Designing a minibinder for CBCO1

The binder covers a broad, mostly helical surface of the CBCO1 protein from Archelosauria, where nonpolar side chains lie among charged and polar ones. It is a minibinder of 70 residues, folded into four helices. All structures and outcomes described here come from computation, and none has been measured in an experiment.

Target sequence: KLEEFLNFRQVKTSLKEAVLLDYYGSGFWWAKERDFTHLQLSGFMAVLNFVLENISTKHMTLEDNIKELGRAMAGIGESHSEKSGGLDFFSVDQAKAIISYLKSSLFQHYKLYEYLFHSPREELVIGIDVSNLYE

Starting binder sequence: MSKKKEDEDELDKFWSTPVGKALRKVLIEVQENDDFSLIAELRQLMREAKEQGNPIMYKVLKKKLKEFEQ

The predicted pose of the binder on its target:
């Protein structure tokens, strides 16, 4: 009865919410497995948010989003660059790993993410019973 | 020089760096695979959710795919 009062018997979520949780959650664990420093982890999570918001808020094409990511990564591996995107605390190898991760996690599925954010049909809410999640 | 032109000059230099080359390669590779099927994408995500043990994503995707069977 207390659980019914707290309204935790069933969690309602949309496909968009599920994909977003997976996107950020998987990214976080990927970065933890690569032993990023706290600064690098924070920067990586900011990159994940940056490229996603370029789709959700700014309606950027794949090409434009990759250009903006390039501006953010400018200066990595360069000792005396006068202009940097603020991600100089990554090594060249780390930056390449991040790029490869974003290819598989976001860029290869770009049209799916455009659909999720900008389709009027993404209002569907799906109830999931969390009391028997594994059954 | 305007800020926009200065930014584009810096980006042009970036594409020649090792990081820039890697990023440009991703753009080219993704653009070469231009066939899109929403149903195929959702099925792939559902397979990955099962393999990764993500039951919330699996159930949401299964229900969404059912919409396309009607």
């Amino acid at each position: 009865k207390l659980e019914e009062f707290l309204n935790f018997r069933q969690v309602k979520t949309s496909l968009k919410e599920a994909v977003l949780l997976d996107y950020y959650g998987s990214g976080f664990w990927w970065a933890k497995e690569r032993d990023f420093t706290h600064l690098q982890l924070s920067g990586f999570m900011a990159v994940l948010n940056f490229v996603l918001e370029n789709i959700s808020t700014k309606h950027m094409t794949l090409e434009d989003n990759i250009k903006e990511l390039g501006r953010a990564m400018a200066g990595i591996g360069e000792s005396h660059s006068e202009k940097s995107g603020g991600l100089d605390f990554f090594s060249v190898d780390q930056a390449k790993a991040i790029i490869s991760y974003l290819k598989s996690s976001l860029f290869q599925h770009y049209k799916l993410y455009e659909y999720l954010f900008h389709s009027p049909r993404e209002e569907l809410v799906i109830g999931i019973d969390v009391s028997n999640l594994y059954e | 020089m305007s800020k926009k032109k200065e930014d584009e000059d810096e980006l042009d230099k970036f594409w020649s760096t090792p990081v820039g080359k890697a990023l440009r390669k991703v753009l080219i590779e993704v653009q070469e695979n231009d066939d899109f099927s929403l149903i195929a994408e959702l099925r792939q995500l559902m397979r990955e959710a099962k393999e990764q043990g993500n039951p919330i994503m699996y159930k949401v995707l299964k229900k969404k795919l059912k919409e396309f069977e009607q």

Each trial mutates the running best, which at first is the starting binder. Mutations are carried forward only when they bring a predicted gain.

What happens with V30→W in helix 2 and E41→Y in helix 3? The result is a large predicted loss. Binder V30 rests against target L62, F107 and Q108, while binder E41 hydrogen-bonds to target H109. The variant cannot be placed reliably on the target, so its contacts are unknown. One or both rings may be too bulky.

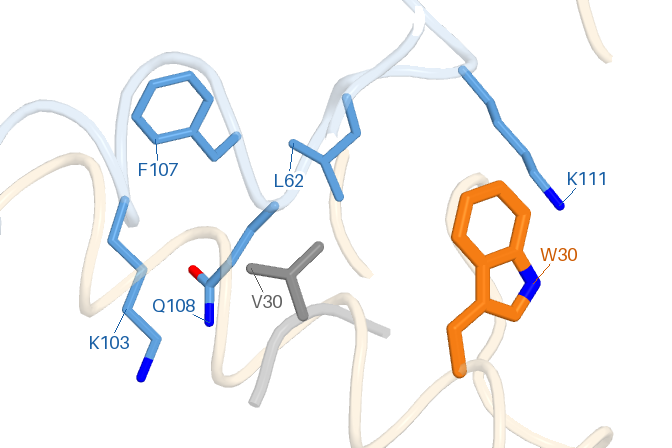
V30→W is overlaid on the earlier pose, with the old side chain gray, the new one orange and target residues, including L62, F107 and Q108, blue. Only one of the repeated predictions is pictured each time, with dashes for its possible hydrogen bonds; a bond that most other predictions lack is treated as absent in the text.

How does the binder fare with V60→L and E67→W, both in helix 4? Predicted binding is about the same. The leucine keeps valine's contact with target L15 and also reaches target T13, S14 and V125, while the tryptophan only grazes target R121. Touching more residues is not necessarily an improvement.

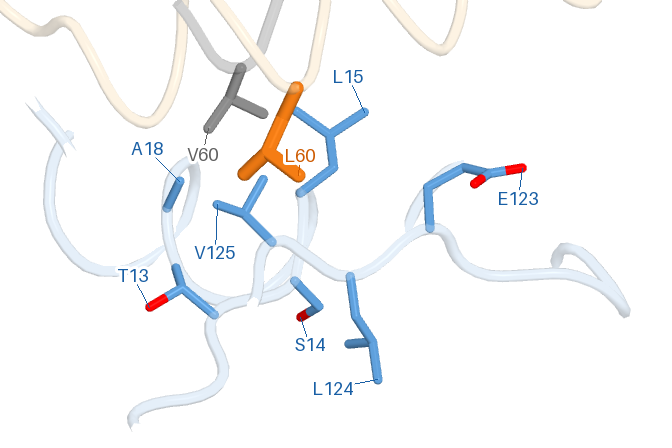
V60→L is shown with target T13, S14, L15 and V125.

What follows from A22→Y in helix 2 and M57→L in helix 4? The pair brings a large predicted gain and enters the running best. Alanine hardly reaches target K96 and I99, whereas tyrosine lies against both and hydrogen-bonds to target S100. The leucine meets the same target residues as methionine, A18, V19 and D22, with a less flexible side chain. The ring plausibly covers unused surface, but either mutation could contribute.

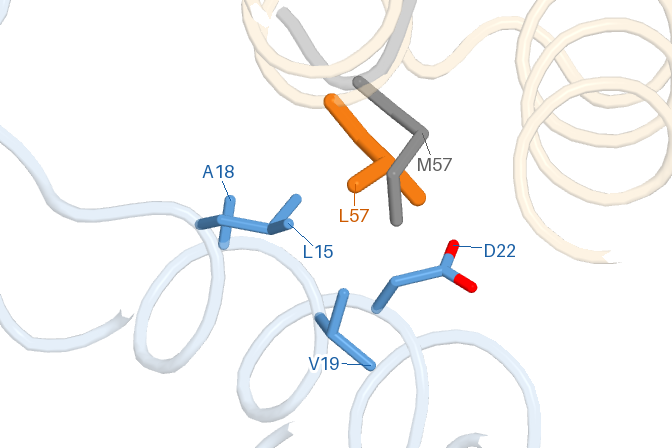
M57→L is shown with target L15, A18, V19 and D22.

What if Y22→R is combined with E41→L? This is predicted to diminish binding greatly. In the running best, binder Y22 engages target K96, I99 and S100, and binder E41 bonds to target H109 and touches target L112. No dependable arrangement emerges for the variant. Arginine might be repelled by target K96, and a leucine side chain cannot hydrogen-bond, but both explanations are conjecture.

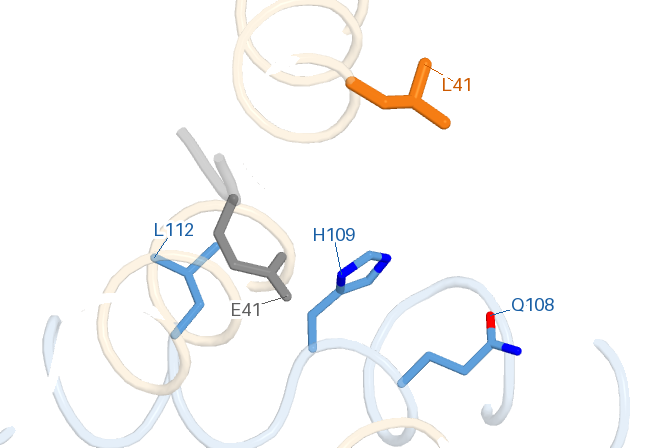
E41→L is overlaid on the earlier pose beside target Q108, H109 and L112.

What is the effect of L23→V in helix 2 with L38→V in helix 3? They are expected to hurt badly. Binder L23 nestles among target I66, L69 and I99, and valine trades the L69 contact for target G70. Binder position 38 touches target Y115 either way. Binder L27 also loses target L62, which suggests that helix 2 sits less snugly.

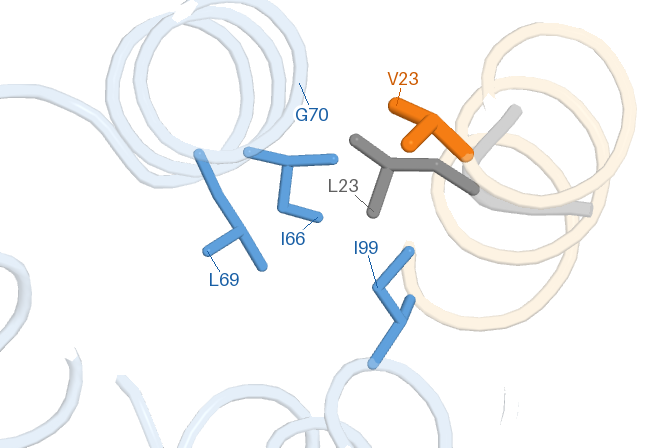
L23→V is shown with target I66, L69, G70 and I99.

Where do I56→N and Y58→E, in helix 4, leave the design? They give a predicted loss. The isoleucine leans on target V11, while asparagine merely brushes target A18. Glutamate gives up the tyrosine's faint contact with target E135. Lost nonpolar contact could be responsible, as could an acid placed near another acid.

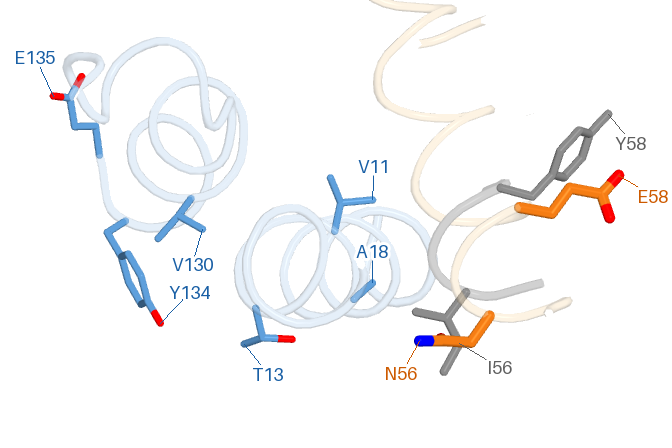
I56→N and Y58→E are shown with target V11, A18 and E135.

How does the design respond to L27→G in helix 2 and E51→A in helix 3? A large predicted loss follows. Binder L27 covers target L62, E63 and I66, of which glycine only skims I66. Binder position 51 has no lasting contact before or after. Glycine is thus the likelier cause, since it removes a nonpolar side chain and tends to destabilize helices.

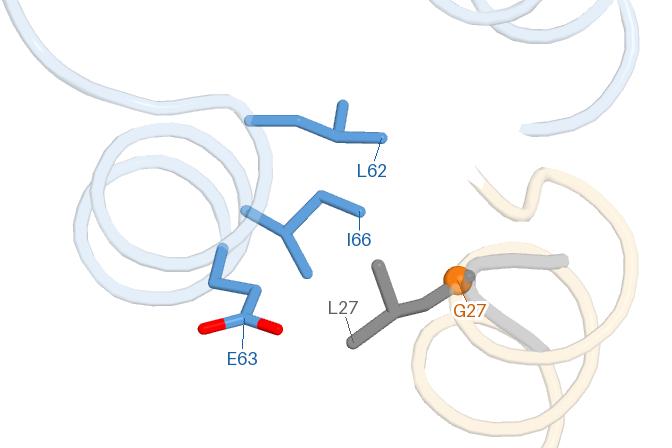
L27→G is shown with target L62, E63 and I66.

What comes of V26→E and E29→S, both in helix 2? They are predicted to diminish binding sharply. Serine gives up the salt bridge from binder E29 to target K103. The new E26 forms its own bridge to that lysine and, like valine, touches target I99, but binder L27 loses target L62 and E63. Moving the charge next to a nonpolar patch may cost more than the replacement bridge returns.

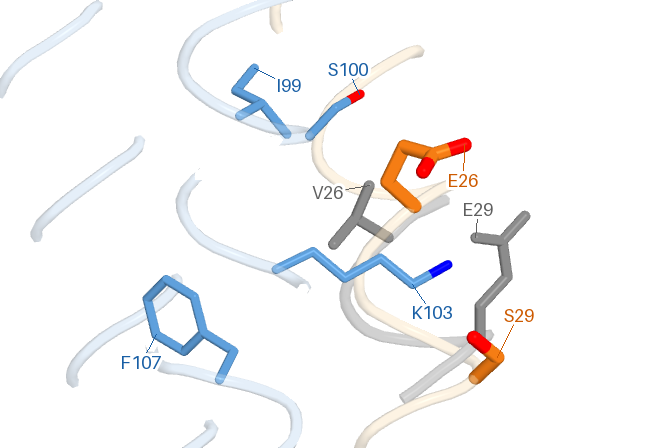
V26→E and E29→S are shown with target I99, K103 and F107.

What about A49→I in helix 3 with P55→S in helix 4? The predicted loss is large. Isoleucine gains a contact with target D22, but serine drops the proline's contact with target L133. The binder shifts on the target, and its N54 no longer hydrogen-bonds to target D22. Added bulk or an altered start to helix 4 could explain the movement.

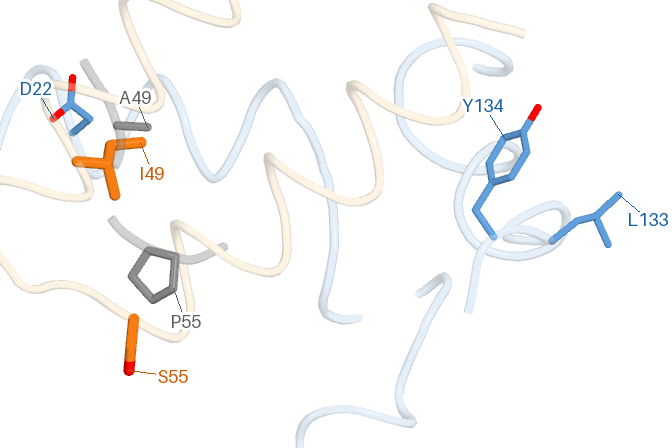
P55→S and A49→I are shown with target D22, L133 and Y134.

What do E8→K in helix 1 and F68→Y in helix 4 do? They leave predicted binding essentially unchanged. The tyrosine hydrogen-bonds to target Y115 and E122, where phenylalanine has no stable contact. The lysine loses a glancing contact with target R71, and binder D7 loses its backbone hydrogen bond to that arginine. Changes at the two ends may cancel.

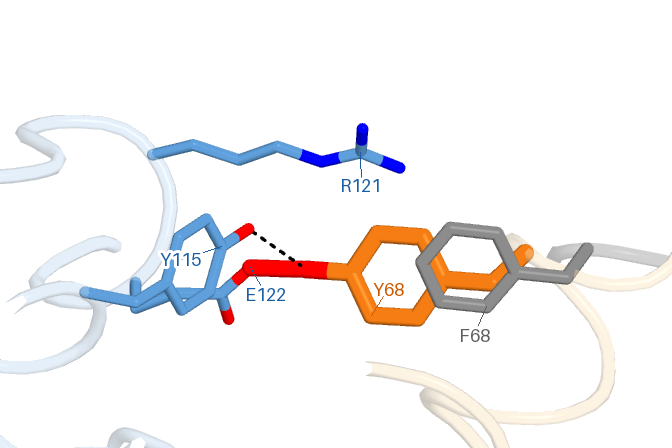
F68→Y is shown with target Y115, R121 and E122.

How does E6→V in helix 1 fare alongside E41→S? The pair is predicted to boost binding, and both mutations join Y22 and L57 in the running best. Valine settles against target K83, where glutamate makes no lasting contact. Serine keeps the hydrogen bond to target H109 and fits against both it and target L112. Binder N33 and F36 gain contacts with target Q108, perhaps because the smaller residue lets their loop approach. The trial does not separate the two mutations' effects.

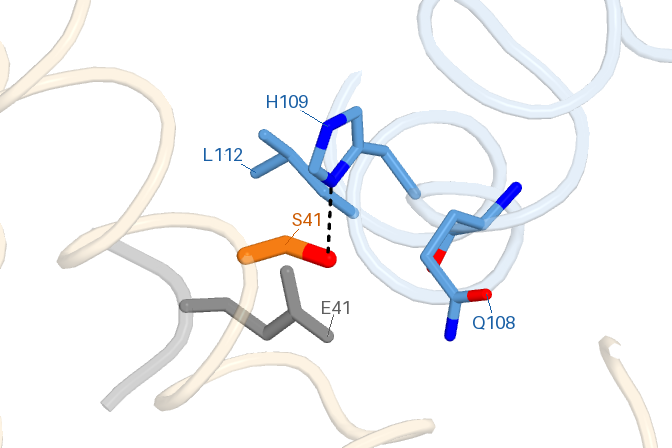
E41→S is shown with target Q108, H109 and L112.

What results from F14→L in helix 1 together with A49→T? The combination is expected to hurt severely. The ring of binder F14 lies over target G70, M73 and A74. Leucine keeps G70 but otherwise meets target K67 and R71, and binder E8 loses its salt bridge to R71. Threonine forfeits only a faint contact with target Y134, so a disturbed helix 1 seems the better explanation.

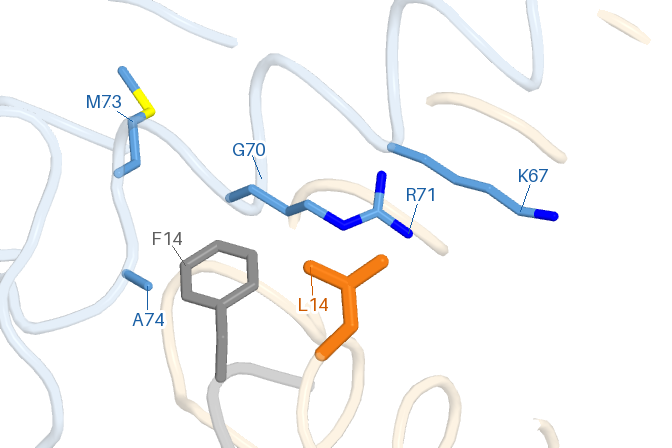
F14→L is shown with target K67, G70, R71, M73 and A74.

What happens when D7→N in helix 1 accompanies L23→V? The outcome is a predicted loss. Asparagine gives up light contacts with target R71 and K83, while valine keeps target I99 and gains G70 but misses I66 and L69. Two losses with different partners suggest that binder position 23 needs leucine's reach.

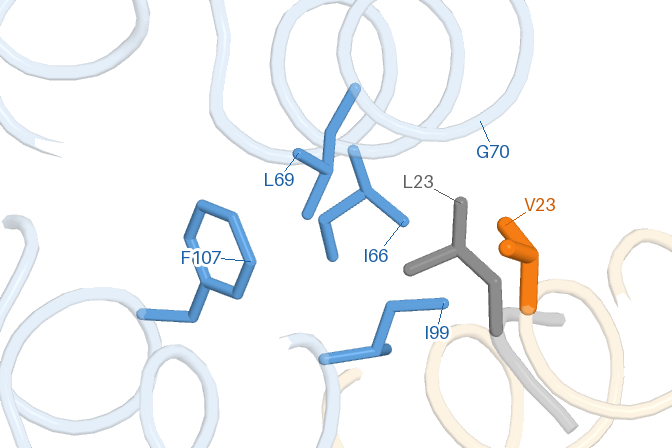
L23→V is shown with target I66, L69, G70, I99 and F107.

What if F14→L is paired with N33→V, in the loop after helix 2? This is predicted to diminish binding. Leucine again leaves target M73 and A74, and valine cannot make the asparagine's hydrogen bond to target Q108. The recurrence points to the value of the ring, although the missing bond may matter too.

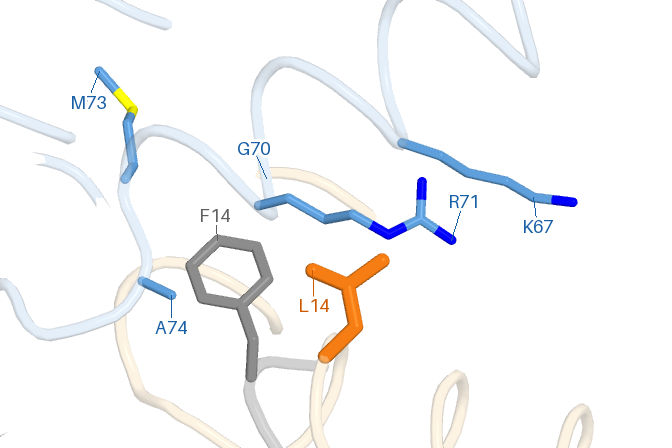
F14→L is shown beside target G70, R71, M73 and A74.

How do V30→D and P55→F affect the design? They are expected to hurt. Binder V30 sits among target L62, K103, F107 and Q108, whereas aspartate scarcely reaches K103. Phenylalanine retains the proline's contact with target L133 but not Y134. The partly nonpolar site around binder position 30 probably suits a charge poorly.

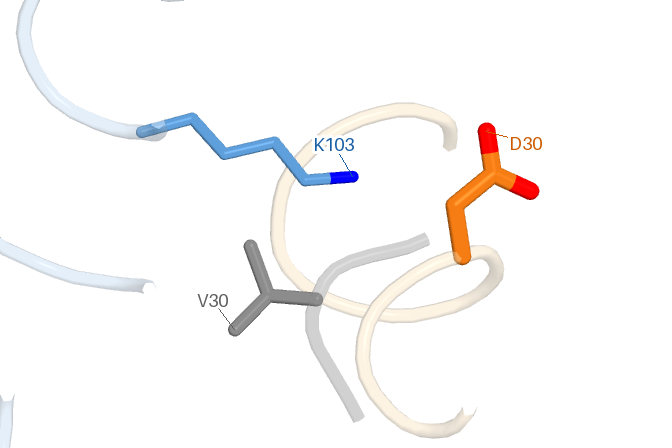
V30→D is shown near target K103, with the earlier binder overlaid on the new pose.

What is the outcome of Y22→I with the loop mutation F36→V? It is a large predicted loss. Isoleucine still touches target K96 but loses target I99 and the hydrogen bond to S100. Binder F36 lies along target Q108, Y110 and K111, with its backbone bonded to K111, while valine only grazes Q108 and K111. Both replacements seem too short to cover what the rings do.

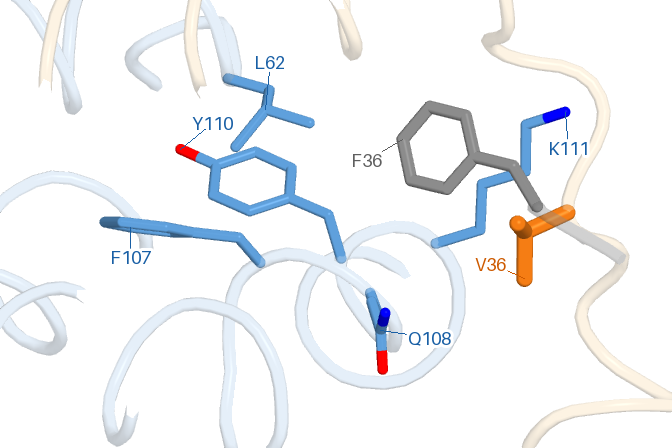
F36→V is shown with target Q108, Y110 and K111.

Where do P55→I and V60→K lead? Predicted binding stays about level, so neither is kept. Isoleucine loses the proline's contacts with target L133 and Y134. Lysine keeps target L15, leaves V125 and I128, and hydrogen-bonds to the backbone of target V11 and T13. These bonds may offset the lost contacts, which include those from binder K59 to the backbone of target D129 and N132.

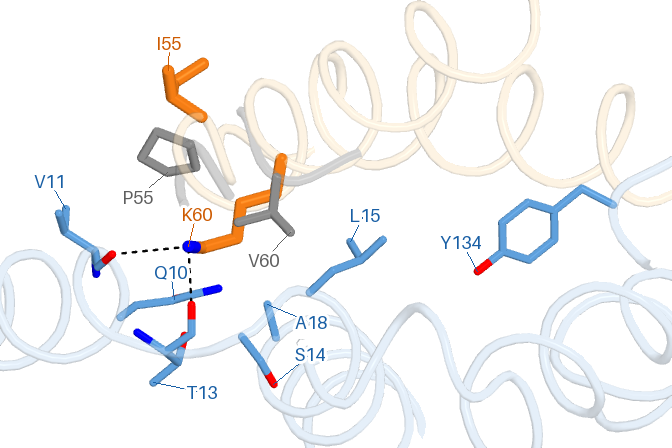
V60→K and P55→I are shown with target V11, T13, L15 and Y134.

The best design overall carries E6→V, A22→Y, E41→S and M57→L. It shows a large predicted gain over the start, and its interface is modelled with confidence.

Final binder sequence: MSKKKVDEDELDKFWSTPVGKYLRKVLIEVQENDDFSLIASLRQLMREAKEQGNPILYKVLKKKLKEFEQ

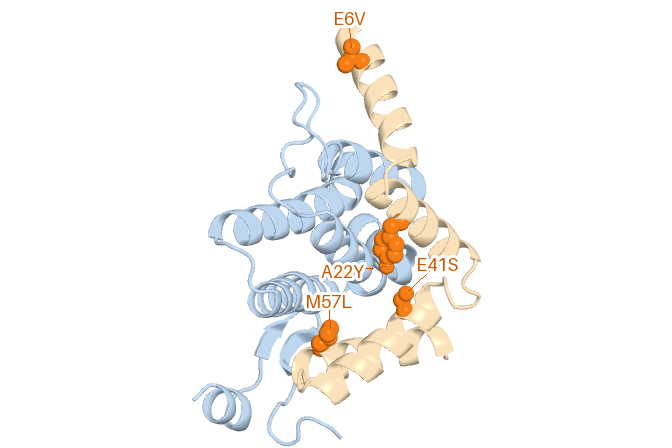
The whole complex is shown with the target pale blue, the binder pale orange and the side chains from E6→V, A22→Y, E41→S and M57→L as orange spheres.

Because every trial changes two residues, the preferences of single positions are inferences. The predictions chiefly favor a closely fitted nonpolar face on binder helix 2, with leucines at 23 and 27 and valines at 26 and 30 covering target L62, I66, L69, I99 and F107. Around it they favor aromatic rings: binder F14 over target G70, M73 and A74, binder Y22 along target K96, I99 and S100, and binder F36 beside target Q108, Y110 and K111.

The favored polar contacts join binder E29 to target K103, binder N33 to target Q108, and a small hydrogen-bonding residue, binder S41, to target H109. Nonpolar side chains are preferred at binder positions 6, against target K83, and 56 and 57, against target V11, A18 and V19. Binder positions 8, 60, 67 and 68 appear more tolerant, and proline at 55 is a reasonable default, though one variant does as well without it.

The predictions disfavor shortening the leucines of helix 2, replacing the three rings with smaller side chains, putting acids at binder positions 26 or 30, and adding large rings at 30 and 41 together. Extra contacts at the edge of the interface are not in themselves expected to help.